# Fitting a nanobody to a proline-rich loop

How does a binder grip a mostly hydrophobic surface that also exposes an acidic side chain and polar backbone groups? This site on a PhnB-like domain-containing protein, a proline-rich loop and its neighbouring strands, poses that problem.

Target sequence: MPDLNPYLSFRTDARPALEFYQSVLGGELGISVFGDFPDMVQDPSQQDLVMHGQLNTPDGLVLMASDTPDGMTYEKPQGISVSLSGNTQEVTQQVWDKLSEGATLTMPLDVPPWGGTFGMLVDRFGIAWRLHGDPE

Starting nanobody (VHH): DVQLVESGGGLVQAGGSLGLSCAASGTFKNVFYVGWYRQAPGKQREMVATSASSGRLYYADSAKGRFTISRDNAKNTVYLQMNSLKPEDTAVYYCNYVDWPNRYGLLDYWGQGTQVTVSS

Computed backbone of the complex, before any changes:
């Protein structure tokens, strides 16, 4: 069965970002670092950078992330957002409250004209999110 | 053919006040948000104040207690009253209408912007 999920690139923040997302969404977090493969990065200070991290939430959602070692190009993501939908309005509000800590709100979470909830933010790690809460 | 025209910008001394207005023309289907954003040179555009269709008002922390958003539905106009202005408020201010014609599509309408400059 094929899968499709976000893969997030960070300069050096992948571990704290994934730990934050784990605190928000729950689930199991697995991390491999470049130091697990000694010839991949030569600078000892970069051996703890995340080569691959994966969060598997209790609801079966998957987030993956990695860091960008020196010598590779890093650019902040633009024009893309992670969409989380299918939760109730109450659960969506709880997720929103946690994600919004240190975030820039681009559209506060509120009730659109046909019900449910919707909001948009850029979180403290620079990842853009859209949250859709289902009507009661 | 929605158009938004901002006015009321200008040069003002720190501690002063300024009122912005945004006249909207055209037809909207399901307006979700009406509000004001700003962009200083070298910075990203940020929300200043916005009014949701629910009636709730949202202000950026930098604007709370100093700025007030209001609407005149008869004139199809949204206002931003800015008091106790600071040099940090210097930016181009944009009017924004978020129209949601169906549950899957979002249409952002933006004005051309009006410059606000706060001198010390």
């Amino acid at each position: 069965m094929p899968d499709l999920n976000p893969y997030l690139s960070f300069r050096t923040d992948a571990r704290p970002a994934l730990e934050f997302y784990q605190s928000v969404l729950g689930g199991e977090l697995g991390i491999s670092v470049f130091g697990d493969f000694p010839d991949m990065v030569q600078d000892p200070s970069q051996q703890d950078l995340v080569m691959h991290g994966q969060l598997n939430t209790p609801d079966g959602l998957v987030l993956m992330a990695s860091d960008t070692p020196d010598g590779m190009t890093y650019e902040k993501p633009q024009g893309i957002s992670v969409s989380l939908s299918g939760n109730t309005q109450e659960v969506t509000q709880q997720v929103w409250d946690k994600l919004s800590e240190g975030a820039t709100l681009t559209m506060p979470l509120d009730v659109p004209p046909w019900g449910g909830t919707f909001g948009m933010l850029v979180d403290r790690f620079g990842i853009a999110w859209r949250l859709h809460g289902d009507p009661e | 053919d929605v158009q938004l025209v901002e006015s009321g910008g200008g040069l003002v001394q720190a501690g002063g006040s300024l009122g912005l207005s945004c006249a909207a023309s055209g037809t909207f289907k399901n307006v979700f948000y009406v509000g004001w954003y700003r962009q200083a040179p070298g910075k990203q555009r940020e929300m200043v104040a916005t009014s949701a269709s629910s009636g709730r008002l949202y202000y950026a922390d930098s604007a709370k207690g100093r700025f007030t958003i209001s609407r005149d539905n008869a004139k199809n106009t949204v206002y931003l009253q800015m008091n106790s202005l600071k040099p940090e408020d210097t930016a181009v201010y944009y009017c924004n209408y978020v129209d949601w014609p169906n549950r899957y599509g979002l249409l952002d309408y933006w004005g051309q912007g009006t410059q606000v400059t706060v001198s010390s």

All structures and outcomes here reflect computer prediction, not laboratory measurement. Numbering is sequential along each chain, not by an antibody scheme. Each candidate carries substitutions in the binder and is compared with the template, the best design so far.

## CDR3 and CDR1 against the hydrophobic patch

What do W100F and R103P do in CDR3? Binder Trp100 rests against target Pro112, Trp114 and Phe118, while binder Arg103 grazes Trp114. Predicted affinity is higher, and this candidate becomes the template. Phe100 keeps the packing and adds a backbone hydrogen bond to Trp114. Pro103 also meets Trp114, though binder Asn30 loses it. The smaller ring and stiffer loop may fit more closely.

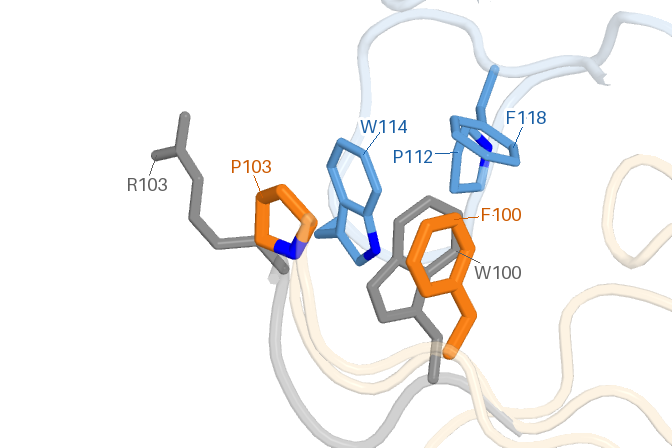
W100F and R103P by target Pro112, Trp114 and Phe118, with old side chains gray, new ones orange and target residues blue. These views use one predicted model apiece and draw its polar contacts as dashes; a bond that most other predictions lack is treated as absent in the text.

How do S54N and F100K fare? Binder Ser54 hydrogen-bonds to target Asp110, and Phe100 covers the target's Pro112, Trp114 and Phe118 patch. The pair is predicted to be very harmful. No reliable binding arrangement emerges; placing a charge against nonpolar rings is one plausible cost.

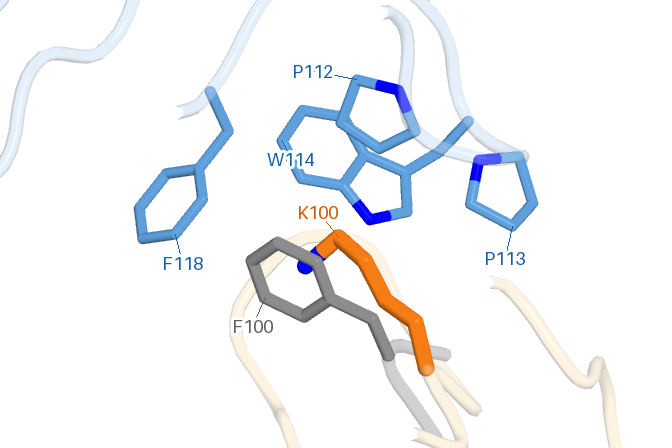
F100K laid onto the template's pose, by target Pro112, Pro113, Trp114 and Phe118.

What about F32I and Y33N in CDR1? Binder Phe32 touches target Met107, Asp110 through Pro113, and Phe118. Its neighbour Tyr33 contacts target Met107 and Pro108, hydrogen-bonding to the latter's backbone. The predicted effect is strongly negative. Ile32 gains target Trp114 but loses Asp110 through Pro112, and Asn33 retains only Met107. New contacts elsewhere apparently cannot replace the broad aromatic faces.

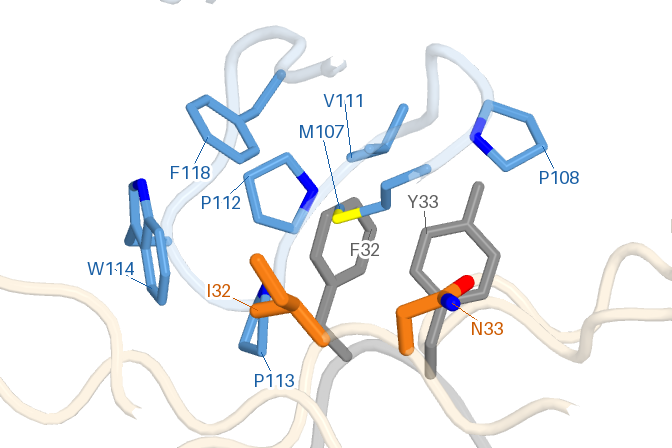
F32I and Y33N by target Met107, Pro108, Pro113 and Phe118.

## CDR2, the aspartate and the nearby rings

What follows from S54T and D108E? Binder Ser54 bonds to target Asp110, while binder Asp108 has no stable contact. The pair is predicted to be helpful and joins the template. Thr54 keeps the hydrogen bond and presses against target Asp110 and Val111, probably through its added methyl group. Binder Glu108 brushes target Met107 and Met120, and binder Met47 reaches target Pro108. Either substitution could be responsible.

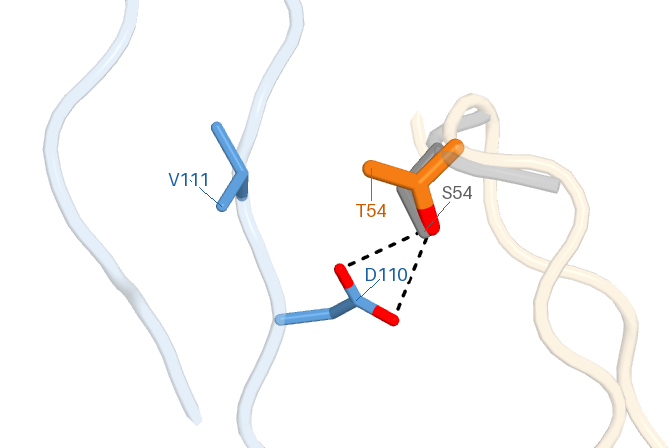
S54T by target Asp110 and Val111.

How does the site respond to F32W and T54L? Binder Phe32 lies along the target loop, and Thr54 bonds to target Asp110. Predicted affinity is far lower, with no dependable placement. Both side chains grow and leucine lacks a hydroxyl, so crowding and a lost hydrogen bond are possible causes.

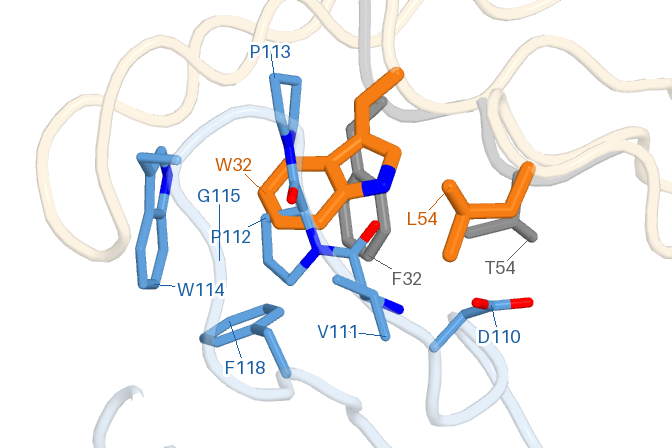
F32W and T54L laid onto the template's pose, by target Asp110 through Gly115 and Phe118.

What happens with F32N and F100I? Both binder phenylalanines touch target Pro112 and Phe118. The substitutions are predicted to be severely harmful, and the complex is left uncertain. Removing both rings probably strips away much of the hydrophobic packing.

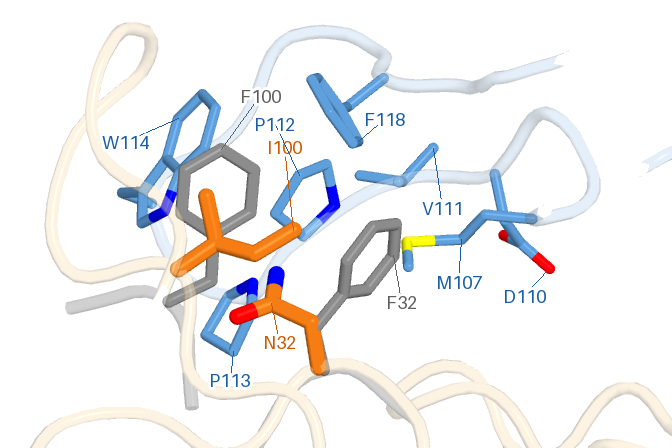
F32N and F100I by target Met107, Pro112, Trp114 and Phe118.

And A52Y with F100L? Binder Ala52 sits against target Asp110, and Phe100 against the hydrophobic patch. Predicted affinity is much lower. With no trustworthy arrangement, the cause is a guess: tyrosine may crowd the aspartate, or leucine may cover the patch poorly.

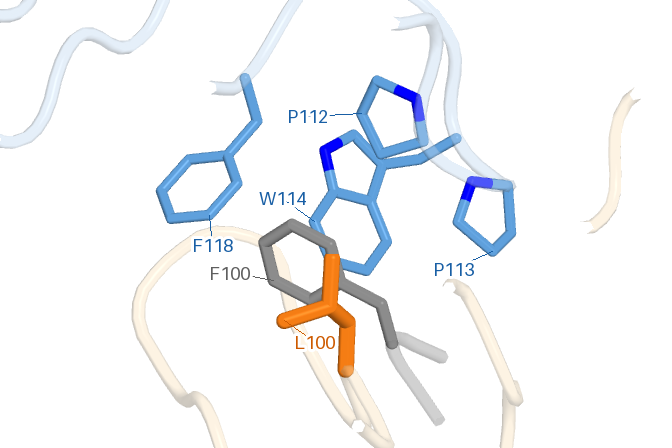
F100L by target Pro112, Pro113, Trp114 and Phe118.

## CDR1 along the strand and loop

What do K29S and Y33F change? Binder Lys29 has no lasting contact, while Tyr33 touches target Met107 and bonds to the Pro108 backbone. The pair is predicted to be harmless but brings no gain, so the template stays. Phe33 loses the hydrogen bond, keeps the packing and adds target Asp110; binder Asn102 loses its backbone bond to target Trp114. The ring at 33 seems to matter more than its hydroxyl.

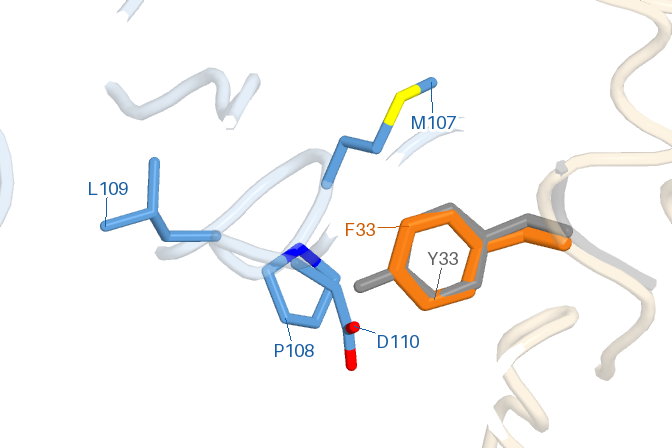
Y33F by target Met107 through Asp110.

How do F32H and E108I compare? Binder Phe32 spans the loop and neighbouring strands, whereas binder Glu108 only skims target Met107 and Met120. The predicted effect is sharply negative, and no convincing complex forms. Histidine may be too polar here, although its effect is not isolated.

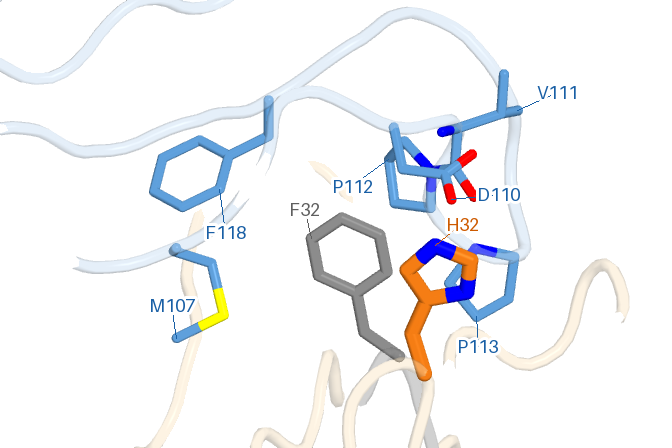
F32H by target Met107, Asp110 through Pro113, and Phe118.

## CDR3 around the target's tryptophan

What if Y33F accompanies F100W? Binder Tyr33 hydrogen-bonds to target Pro108, and the backbone of Phe100 to target Trp114. Predicted affinity is lower. Both new rings keep the packing, but both bonds disappear. Since Y33F is tolerated alongside K29S, the return to tryptophan is the likelier cause.

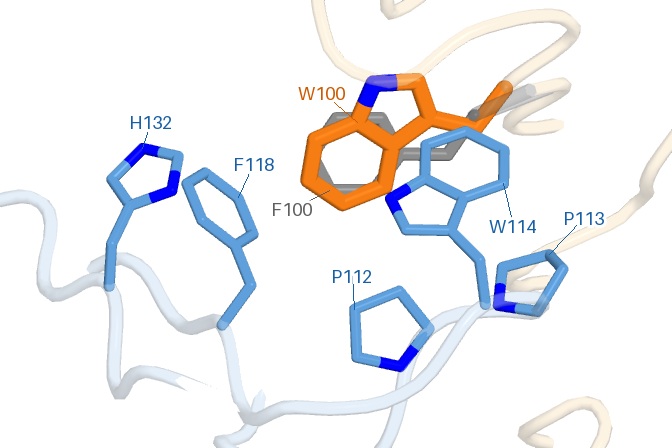
F100W by target Pro112, Trp114, Phe118 and His132.

Where do F100L and P101L lead? Binder Phe100 covers the patch, and Pro101 lightly touches target Trp114. They are predicted to be very harmful. Leu100 holds only Trp114, and Leu101 makes no stable contact. CDR3 gains target His132, while binder Met47 and Thr50 lose target Pro108. Losing both ring and proline may reshape the loop and shift the binder.

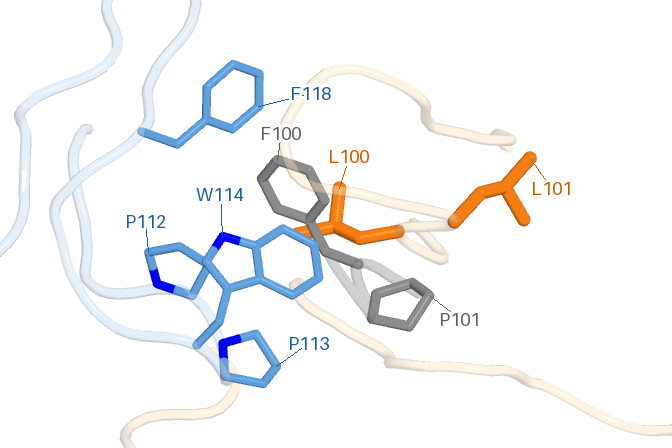
F100L and P101L by target Pro112, Pro113, Trp114 and Phe118.

What comes of F100A and N102L? Binder Phe100 and Asn102 both make backbone hydrogen bonds to target Trp114. The predicted effect is negative. Both bonds vanish, Leu102 merely brushes Trp114, and Ala100 touches target Pro113 and Trp114. A methyl group is presumably too short to reach Pro112 and Phe118.

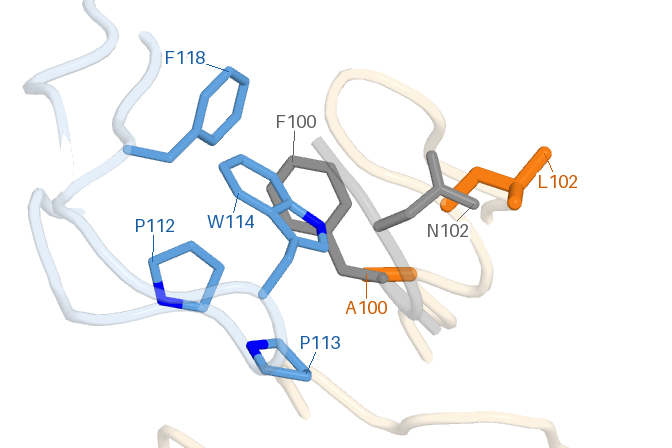
F100A and N102L by target Pro112, Pro113, Trp114 and Phe118.

## The rim and centre of the interface

How do S53G and Y58W affect CDR2? Binder Ser53 skims target Val111 through Pro113. Binder Tyr58 lies against target Pro108 and Asp110, hydrogen-bonding to Asp110 and the Leu109 backbone. This candidate has lower predicted affinity. Gly53 loses contact, Trp58 keeps the Asp110 bond but not the Leu109 bond, and binder Thr54 releases Asp110. A bulkier ring or looser backbone may disturb this polar network.

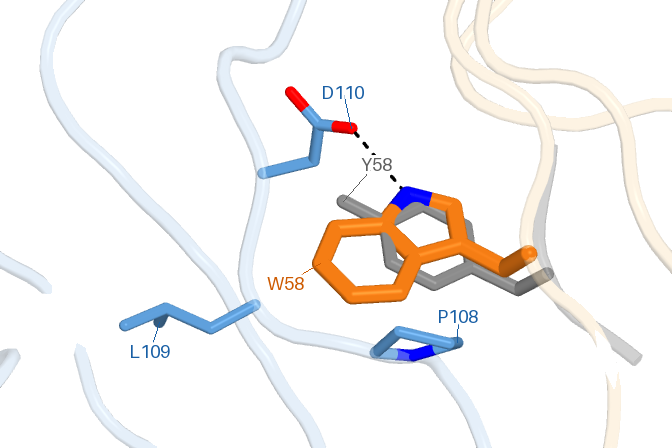
Y58W by target Pro108, Leu109 and Asp110.

What about N30M and P101M? Binder Asn30 rests on target Pro113, and Pro101 grazes target Trp114. The predicted effect is strongly negative. Met30 adds contact with Trp114, but Met101 has no steady partner and binder Asn102 loses its backbone bond. Together with the P101L candidate, this suggests that the proline shapes CDR3, though neither isolates it.

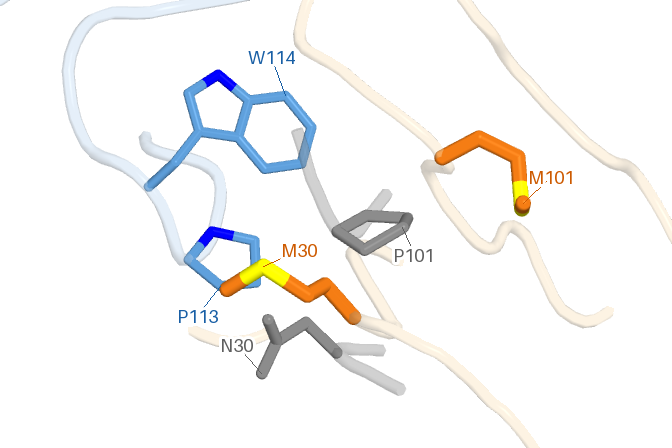
N30M and P101M by target Pro113 and Trp114.

What do V31A and F32Y bring? Binder Val31 just reaches target Pro113, which Phe32 also touches. The pair is predicted to be harmful. Tyr32 gains hydrogen bonds to the backbone of target Asp110 and Phe118, yet binder positions 30 to 32 all lose Pro113. The new bonds may not repay the lost packing and the cost of burying a hydroxyl.

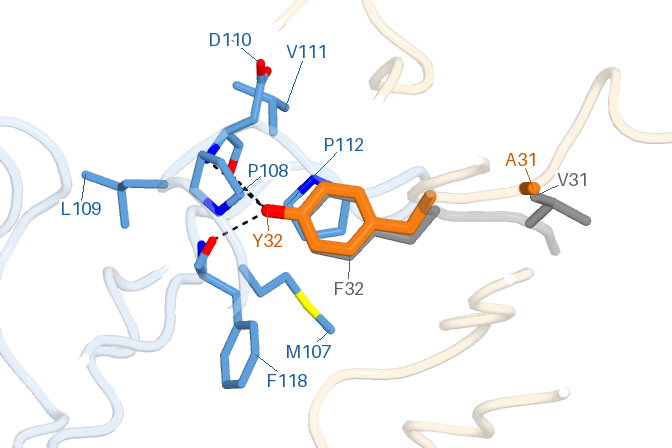
V31A and F32Y by target Met107 through Pro112 and Phe118.

How does V31I fare with F100W? Binder Val31 brushes target Pro113, while Phe100 packs against the patch and bonds to target Trp114. Predicted affinity comes out lower. Ile31 remains peripheral; Trp100 adds Pro113 but lacks the backbone bond. The larger ring may again hold the backbone out of position.

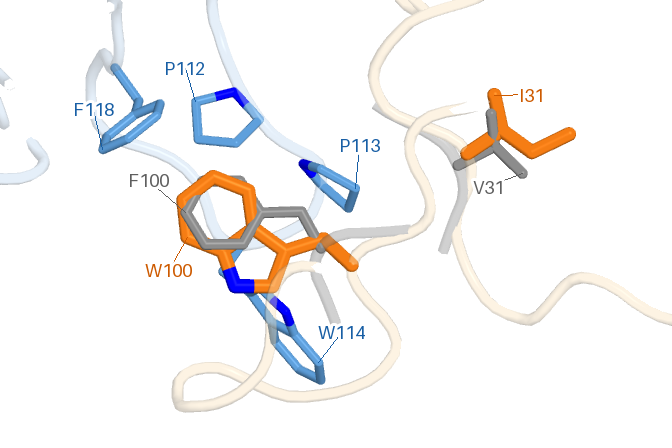
V31I and F100W by target Pro112, Pro113, Trp114 and Phe118.

What results from T50S and F100D? Binder Thr50 leans on target Pro108, and Phe100 on the hydrophobic patch. The predicted effect is negative. Ser50 and Asp100 keep only glancing contacts, with target Pro108 and Trp114 respectively. Binder Asn102 loses its backbone bond, while binder Pro103 gains one to target His132. Reduced nonpolar contact is the likely cost.

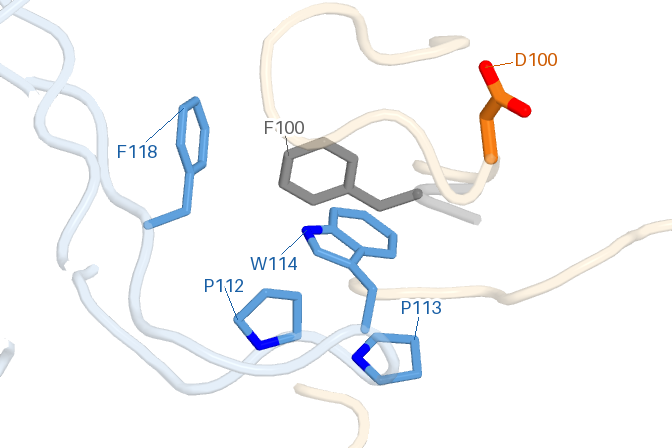
F100D by target Pro112, Pro113, Trp114 and Phe118.

## The whole interface

The best design carries S54T, W100F, R103P and D108E. Its interface is confidently modelled, and its predicted affinity is far higher than the starting nanobody's.

Final sequence: DVQLVESGGGLVQAGGSLGLSCAASGTFKNVFYVGWYRQAPGKQREMVATSASTGRLYYADSAKGRFTISRDNAKNTVYLQMNSLKPEDTAVYYCNYVDFPNPYGLLEYWGQGTQVTVSS

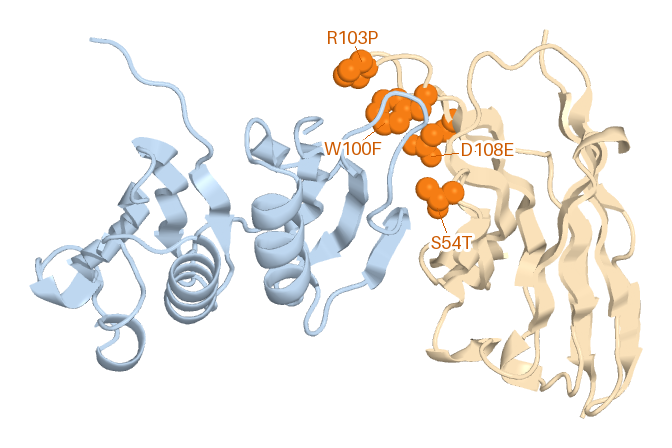
The final complex, with the target pale blue, the binder pale orange and side chains that differ from the start as orange spheres.

The predictions favor phenylalanine at binder positions 32 and 100, covering the target's Met107, Pro112, Trp114 and Phe118 between them, and an aromatic ring at 33 over target Pro108. Around target Asp110, they favor a binder with small Ala52, hydrogen bonds from Thr54 and Tyr58, and a salt bridge from Arg56, which is never varied. In CDR3, Pro101, Asn102 and Pro103 appear to hold the backbone against target Trp114.

Because the substitutions come in pairs, these individual roles remain inferences. The predictions argue against replacing either phenylalanine, even with another aromatic residue, against removing Pro101, and against adding bulky side chains around the target's aspartate.